Researcher: This site on the beta subunit of DNA polymerase III, from Enterobacteriaceae, mixes greasy side chains with arginines and polar loops. A nanobody has to cover the nonpolar surface while giving the charged groups suitable company.

The target sequence is: MITVKRAEYLSALTCAGVKDVRYYINGIFFDSEGFIVATDGHRLFCGKATTEGESVIINVKAKPPAKFDHVIINTERHSATFIDDKAQEVLTSPIEIIDGRFPDWRRVSHFKPGKVEAIGIHMPYLADAAKCSKYFDKKANGVLEMQDSASATRFRLGQDAYMLIMPVRM

The starting nanobody is: QVQLVESGGGLVQAGGSLRLSCAASGSSISRYGMGWYRQAPGKERELVAAINRTGSNTYYADSVKGRFTISRDNAKNTVYLQMNSLKPEDTAVYYCAAYRPLNFEDYWGQGTQVTVSS

Here is the predicted structure of the unmutated complex.
Amino acid sequence: MITVKRAEYLSALTCAGVKDVRYYINGIFFDSEGFIVATDGHRLFCGKATTEGESVIINVKAKPPAKFDHVIINTERHSATFIDDKAQEVLTSPIEIIDGRFPDWRRVSHFKPGKVEAIGIHMPYLADAAKCSKYFDKKANGVLEMQDSASATRFRLGQDAYMLIMPVRM
Amino acid sequence: QVQLVESGGGLVQAGGSLRLSCAASGSSISRYGMGWYRQAPGKERELVAAINRTGSNTYYADSVKGRFTISRDNAKNTVYLQMNSLKPEDTAVYYCAAYRPLNFEDYWGQGTQVTVSS
């Protein structure tokens, strides 16, 4: 059983690969240590989830409903159930378990703040970070942390989540 | 396109030290993040340490924090792993890897054996 809150789930969907030839990034990774991770090779989302058992890559077939509180994923029954804030089922979807090895995301997620005067950013990724920040806080104020001009920027989301965005060449 | 060759492995007593080297050819390592992985018999390969292109940011697995130090010398096209306070559970084949951040095409060396006796 895997349980993940709406904000983390929607943010992971925003960052997941879409029809990438690297099929193992076209889903959401649930790490055995209680993390939800997604990447398309240009940005990465990491947040917390309640996980049990081995790490797994999941593709939920249905689009998420407009309103829900959390998702419960049952890997034995191959289903994802969206639950509202009154503990009512809103939608149940089949899932696909993707057979592949998810990237070693920890090697790029460790962060050491540094000095940088300028950094190039693909603006649609910054727009996505702003969208995801609204899932965590209505004000959508953000903290953008930098390392150097060639390293990922980290956009903090809530208390424990973040999005990494790789810089573009200037 | 980059080729990686590890060296510096061997037999060492618990509490001892080793320095692994990873010499690169065919391309400059300045284009890559670099990582050290290890694989013990019957276990999956695990990430031990990583360093970004400039050396400004490093990652260490919890099992090696405070004992291992990754470094790079882009002028010598070489990456190092200084291993101190070695334990028998550090016994493994150690692999060097080159990667572009968030691009998951990795280049691998052939590995070097490290054996830590109690």
């Amino acid at each position: 059983m895997i349980t993940v809150k709406r904000a983390e789930y929607l943010s992971a969907l925003t960052c997941a690969g879409v029809k990438d030839v690297r099929y193992y990034i076209n889903g959401i990774f649930f790490d055995s240590e209680g993390f939800i991770v997604a990447t398309d090779g240009h940005r990465l989302f990491c947040g917390k989830a309640t996980t049990e058992g081995e790490s797994v890559i999941i593709n939920v077939k249905a689009k998420p409903p407009a309103k829900f509180d959390h998702v419960i994923i049952n890997t034995e029954r191959h289903s994802a159930t969206f639950i509202d804030d009154k503990a009512q089922e809103v939608l149940t979807s089949p899932i696909e378990i993707i057979d592949g090895r998810f990237p070693d995301w920890r090697r790029v997620s460790h962060f050491k703040p540094g000095k940088v005067e300028a950094i190039g950013i693909h603006m649609p990724y910054l727009a996505d970070a702003a969208k995801c920040s609204k899932y965590f806080d209505k004000k959508a104020n953000g903290v953008l942390e930098m390392q150097d001009s060639a390293s990922a920027t980290r956009f903090r989301l809530g208390q424990d989540a973040y999005m990494l965005i790789m810089p573009v060449r200037m | 396109q980059v080729q990686l060759v590890e060296s510096g492995g061997g037999l060492v007593q618990a509490g001892g030290s080793l320095r692994l080297s990873c010499a690169a050819s065919g391309s400059s390592i300045s284009r890559y993040g670099m990582g050290w992985y290890r694989q013990a018999p019957g276990k999956e390969r695990e990430l031990v340490a990583a360093i970004n292109r400039t050396g400004s940011n490093t990652y260490y697995a919890d099992s090696v924090k405070g004992r291992f130090t990754i470094s790079r010398d882009n002028a010598k096209n070489t990456v190092y792993l200084q291993m101190n306070s070695l334990k028998p559970e550090d016994t493994a084949v150690y692999y060097c890897a080159a990667y572009r951040p968030l691009n998951f095409e990795d280049y691998w060396g052939q590995g070097t054996q490290v054996t830590v006796s109690s």

Modeller: All structures and binding changes here are computed predictions, not measurements. Numbering runs sequentially along each chain, with no antibody scheme. Mutations are always in the binder, and each variant is compared with the reference, the best design so far.

Researcher: Binder A50, in CDR2, rests against target R107. Tell me plainly whether A50Q helps or harms binding.

Modeller: It harms predicted binding severely, and no reliable pose emerges. Binder Y37, L47, Y99 and D106 also surround that arginine, so glutamine probably lacks room.

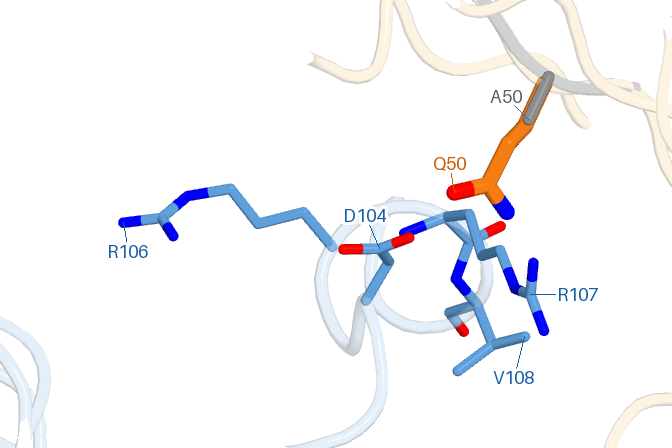
A50Q overlaid on the reference pose near target D104, R106, R107 and V108, with the old side chain gray, the new one orange and target residues blue. Throughout, dashed lines are the polar contacts of just the one model drawn; the text follows the consensus of the predictions, so the two can differ.

Researcher: Binder Y59, in CDR2, lies against target R106 and H110. Estimate whether Y59S improves, impairs or maintains binding.

Modeller: It likely impairs it greatly, leaving the placement uncertain. Serine keeps a hydroxyl but presumably cannot replace the broad ring surface.

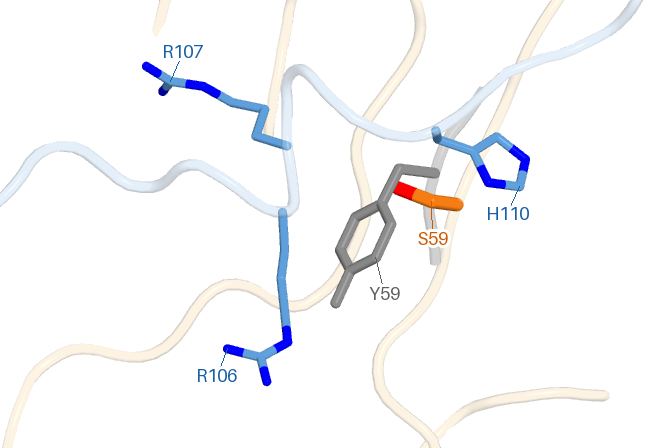
Y59S with target R106, R107 and H110.

Researcher: Binder Y99, in CDR3, leans on target R107. Which way does Y99V shift affinity?

Modeller: Sharply downward in the prediction, with no dependable pose. Aromatic rings pair well with arginine's flat, charged end, which short, branched valine probably cannot imitate.

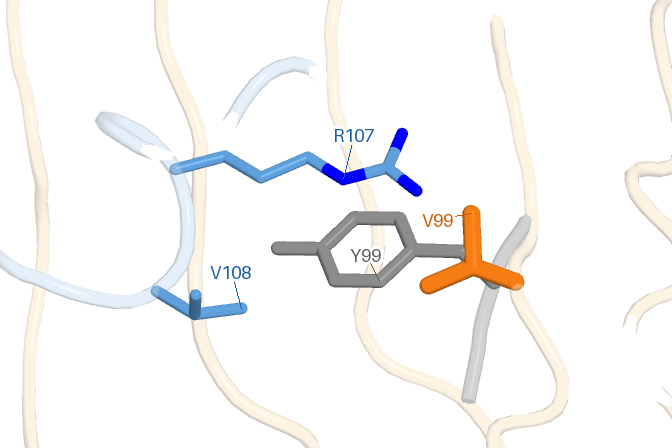
Y99V overlaid on the reference pose near target R107 and V108.

Researcher: Binder L102, in CDR3, nestles among target G41, H42, R43, L44, V108 and M166. What would you anticipate from L102S?

Modeller: A steep predicted decline, without a settled complex. Small, polar serine would likely leave this largely nonpolar pocket unfilled.

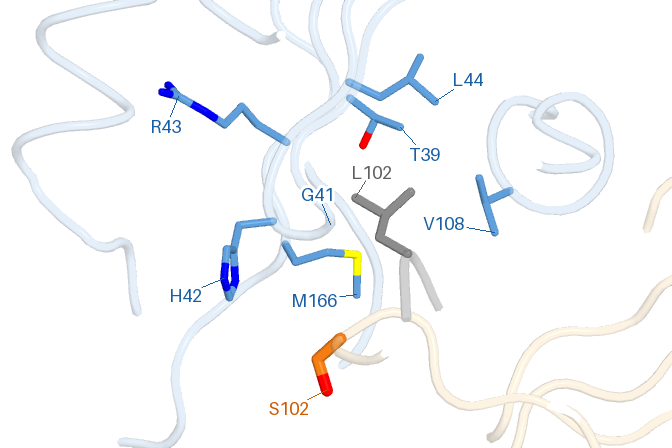
L102S overlaid on the reference pose near target G41, H42, R43, L44, V108 and M166.

Researcher: Next is Y99D+F104M, both in CDR3. The tyrosine contacts target R107, and the phenylalanine target T39 and P103. Does the pair help or harm?

Modeller: It harms predicted binding badly, and the pose is unresolved. Aspartate could in principle pair with arginine, but two aromatic rings disappear together, so neither mutation can take the blame alone.

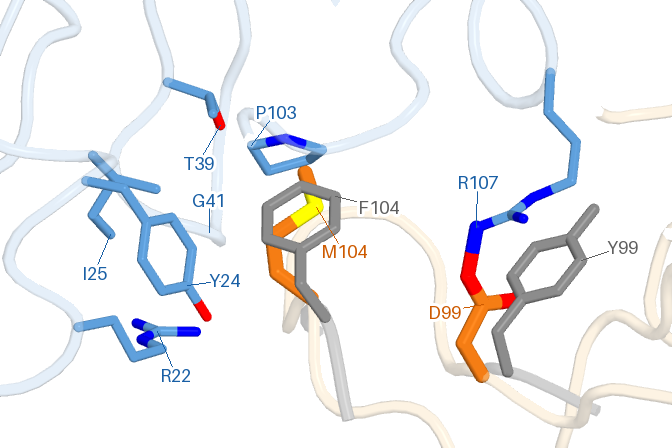
Y99D+F104M with target R22, Y24, I25, T39, P103 and R107.

Researcher: Binder S28, in CDR1, has no lasting target contact. What is your estimate for S28T?

Modeller: It likely maintains binding, and the reference stays. Threonine finds no steady partner either. Elsewhere, binder S56 loses its hydrogen bond to target D148, at no evident cost.

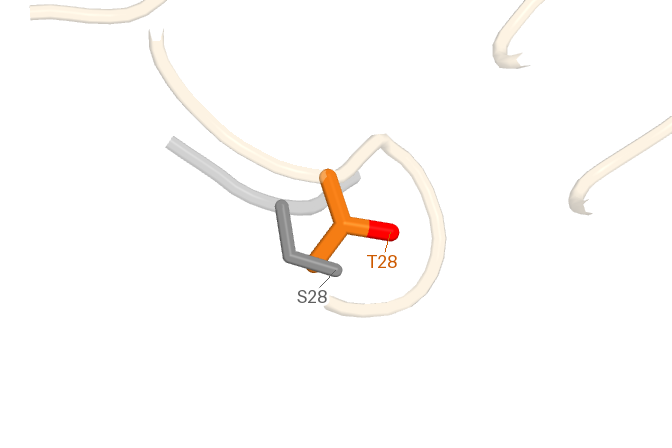
S28T, with no target residue near enough to draw.

Researcher: Binder N52, in CDR2, hydrogen-bonds to target S151. Predict the direction in which N52Q moves affinity.

Modeller: Upward; affinity likely rises, and this becomes the reference. The longer glutamine only grazes target V108 and H110, and the bond from binder S56 to target D148 is lost, so the contacts do not explain the gain.

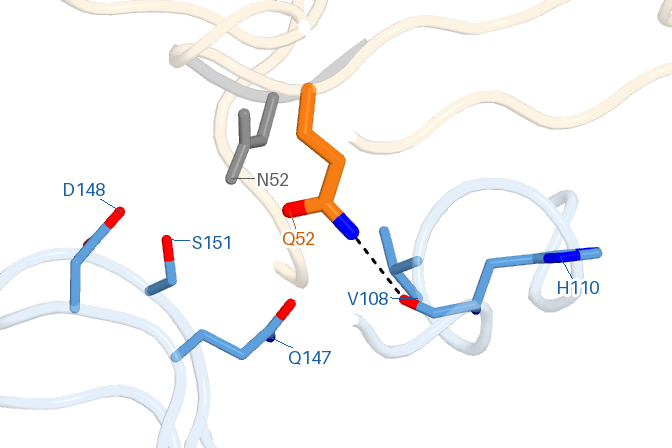
N52Q with target V108, H110, Q147, D148 and S151.

Researcher: With Q52 in place, binder A50 just brushes target R107. What would you expect from A50E?

Modeller: A large predicted decline, with no trustworthy pose. Glutamate offers the opposite charge yet fares like glutamine, suggesting that space matters more here than charge.

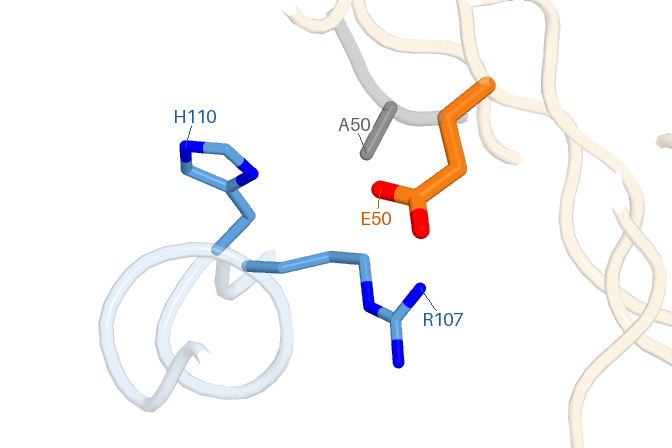
A50E with target R107 and H110.

Researcher: Now T58D+L102R. Binder T58, in CDR2, lightly touches target H110, while L102 occupies the pocket by target L44, V108 and M166. Help or harm?

Modeller: Serious harm is predicted, and no clear pose forms. Burying a positive charge near target R43 could be costly, but the aspartate may contribute too.

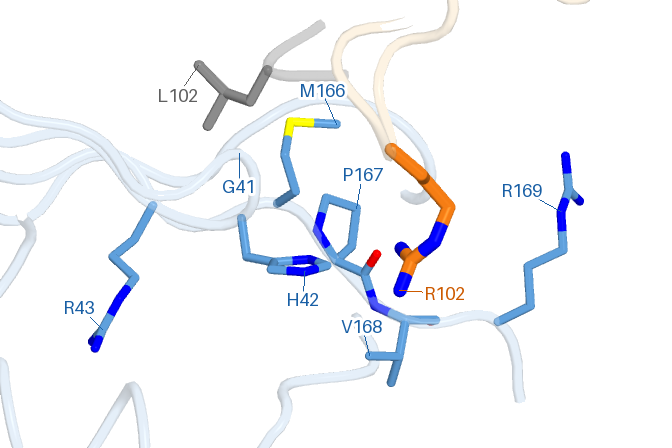
L102R overlaid on the reference pose near target G41, H42, R43, M166 and R169.

Researcher: Binder T54, in CDR2, skims target D148. Does T54S improve, impair or maintain binding?

Modeller: It likely maintains it and is not carried forward. Serine makes the same faint contact, so threonine's methyl group seems to add little.

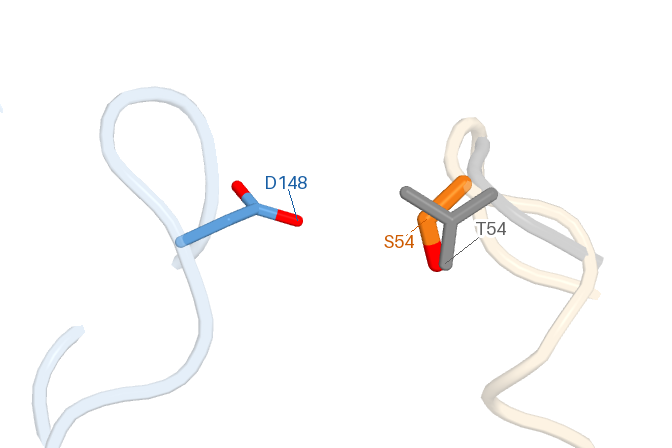
T54S with target D148.

Researcher: Binder P101, in CDR3, sits against target V108 and M166. Where does P101F take affinity?

Modeller: Strongly upward in the prediction, making this the reference. Phenylalanine keeps those partners, reaches target G41, H42, R43, L44 and L164, and forms a backbone hydrogen bond with target R107. Binder L102 moves off target G41 and H42 and onto T39. The ring probably fills the pocket more completely, and replacing proline also frees a backbone NH.

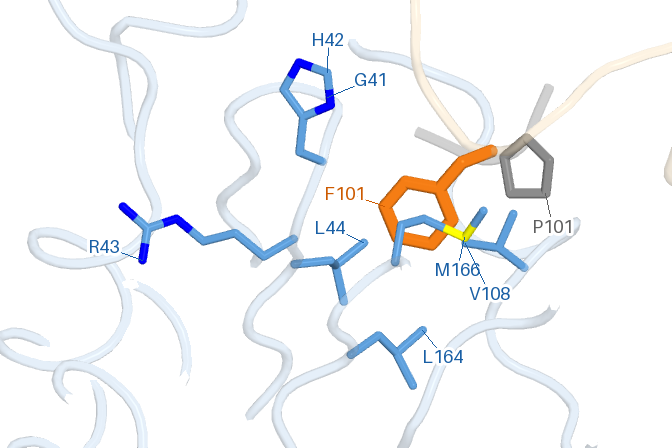
P101F with target G41, H42, R43, L44, V108, L164 and M166.

Researcher: Binder F101 now spans that pocket, from target G41 to M166. What would you anticipate from F101Y?

Modeller: A predicted decline. Tyrosine keeps firm contact only with target M166, binder L102 slips back toward target G41, and binder R53 loses a salt bridge to target D148. The added hydroxyl probably fits poorly in this greasy space.

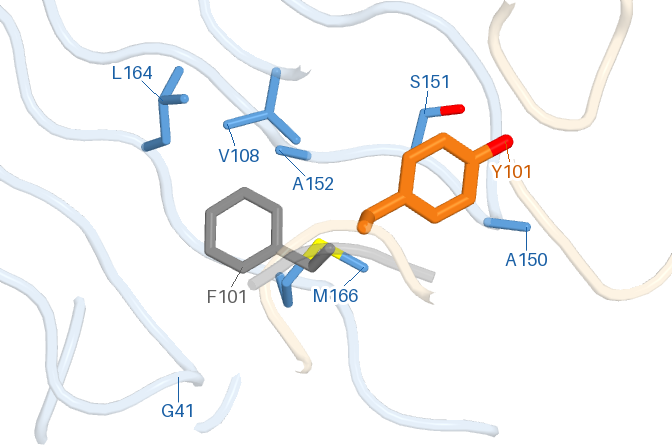
F101Y with target G41, V108, A152, L164 and M166.

Researcher: Binder R100, in CDR3, has only a glancing contact with target M166. Does R100V help or harm?

Modeller: Neither, really, by the prediction, so arginine stays. Valine is just as marginal there. Binder F101 gains target A152 while binder L102 loses target L44, but position 100 itself appears to carry little.

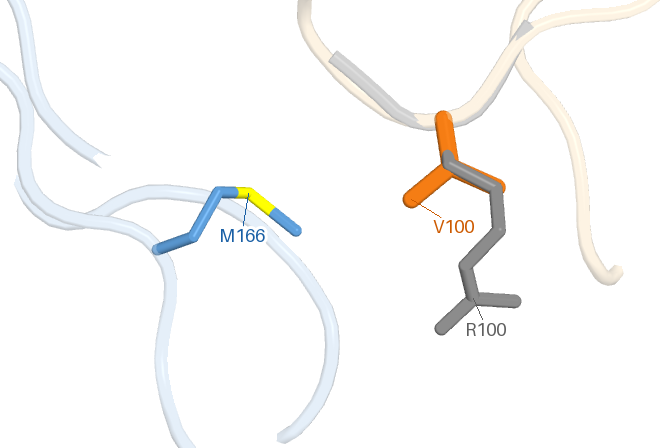
R100V with target M166.

Researcher: Take Y59L+F101W. Binder Y59 covers target R106 and H110, and F101 fills the pocket by target L44 and M166. Your estimate?

Modeller: The pair likely impairs binding greatly. Leucine retains both partners. Tryptophan stays at the pocket and hydrogen-bonds to the backbone of target G41, but loses target H42, R43, L44 and the bond to R107. Binder E44 and R45 also release target R101. An oversized ring, the missing tyrosine or both could be responsible.

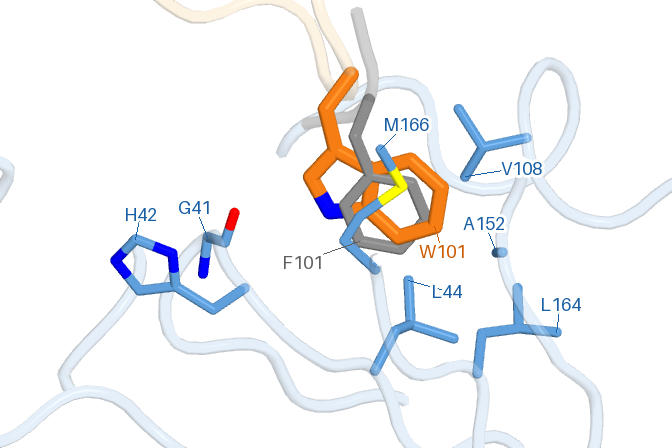
F101W with target G41, H42, L44, V108, L164 and M166.

Researcher: Consider R31S+N57S. Binder R31, in CDR1, is near the like-charged target R169. Binder N57, in CDR2, lies against target H110 and F111 and hydrogen-bonds to their backbone. Which way does affinity go?

Modeller: Affinity likely rises, and both mutations enter the reference. Binder S31 has no steady contact, while S57 hugs the same target loop, bonding through both backbone and side chain. Binder Q52 trades a hydrogen bond to target R107 for one to Q147. Relieved repulsion and a closer loop fit are both plausible, but cannot be separated.

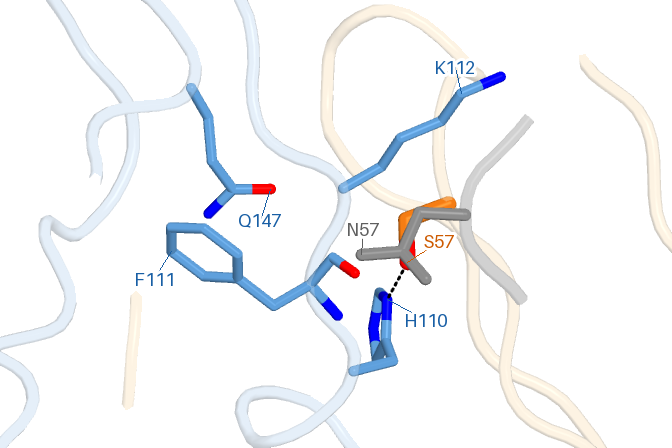
N57S with target H110, F111, K112 and Q147.

Researcher: Binder F101 still fills the pocket, now touching target A152 too. What would you expect from F101I?

Modeller: A large predicted decline. Isoleucine reaches only target V108 and M166, as proline did, and binder S57 loosens its hold on target H110. Being hydrophobic seems insufficient without the ring's reach and flat shape.

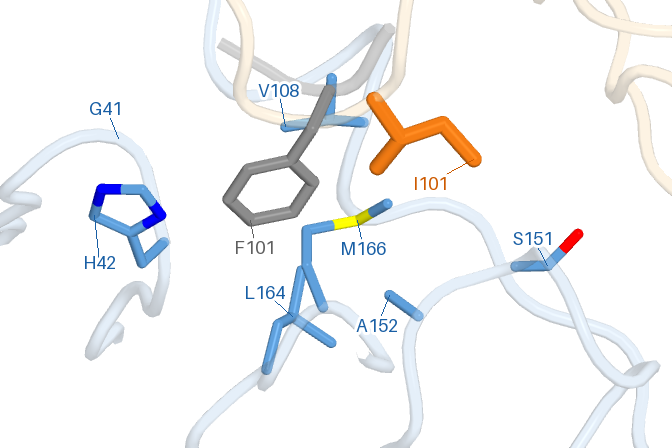
F101I with target G41, H42, V108, L164 and M166.

Researcher: Binder N103, in CDR3, hydrogen-bonds through its backbone to target R22. Plainly, does N103D help or harm?

Modeller: Neither, in the model, so asparagine stays. Aspartate keeps that bond and forms no salt bridge, which may be why the charge earns nothing.

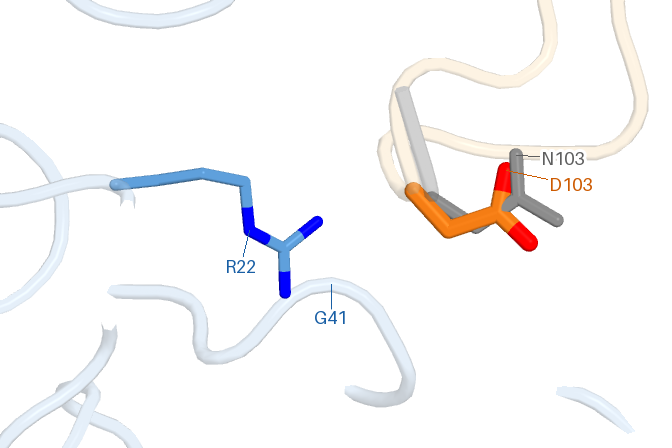
N103D with target R22 and G41.

Researcher: Binder Y99 now both presses on target R107 and hydrogen-bonds to its backbone. Estimate the effect of Y99Q.

Modeller: It likely impairs binding greatly. Glutamine still touches and hydrogen-bonds to that arginine, though binder S57 loses some contact with target H110. Taken with the valine result, this suggests the aromatic ring itself matters.

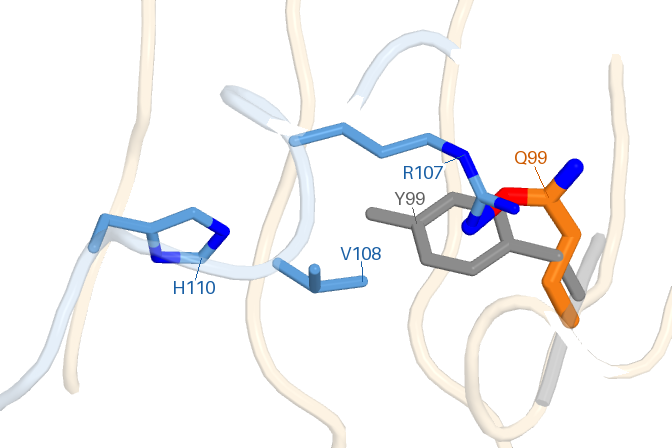
Y99Q with target R107, V108 and H110.

Researcher: Which design comes out best overall?

Modeller: The one carrying R31S+N52Q+N57S+P101F. It has a confidently modelled interface and is predicted to bind far better than the start.

Its sequence is: QVQLVESGGGLVQAGGSLRLSCAASGSSISSYGMGWYRQAPGKERELVAAIQRTGSSTYYADSVKGRFTISRDNAKNTVYLQMNSLKPEDTAVYYCAAYRFLNFEDYWGQGTQVTVSS

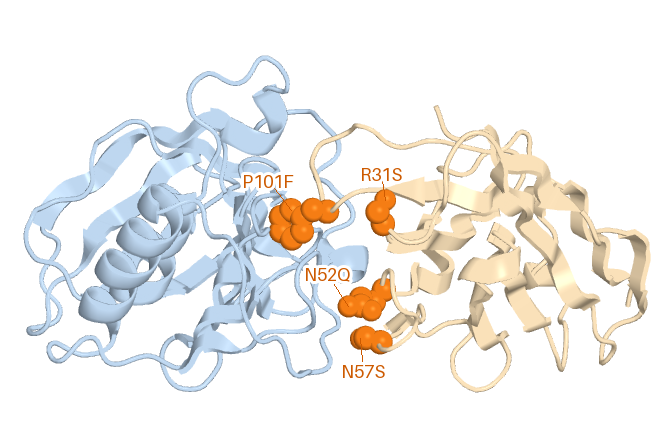
The final complex, with the target pale blue, the binder pale orange and side chains that differ from the start as orange spheres.

Researcher: So what does this target want from a binder?

Modeller: The predictions favor phenylalanine at binder 101, filling the pocket around target L44, V108, L164 and M166, with hydrophobic L102 alongside on target T39, P103 and W105. Around target R107, they favor an aromatic Y99 and a small A50. Binder Y37, L47 and salt-bridging D106 complete that enclosure, though they are never varied.

Along the target's polar edge, they favor Y59 against target R106 and H110, and glutamine at binder 52, which finally hydrogen-bonds to target Q147, D148 and S151. Serines at binder 31 and 57 are supported only as a pair. Binder positions 28, 54, 100 and 103 tolerate the replacements tried.

The predictions argue against long side chains at binder 50, losing the rings at 59 or 99, serine at 102, and tyrosine or isoleucine at 101. Adding an acid near a target arginine brings no predicted gain in these variants; the model appears to favor matching shape first.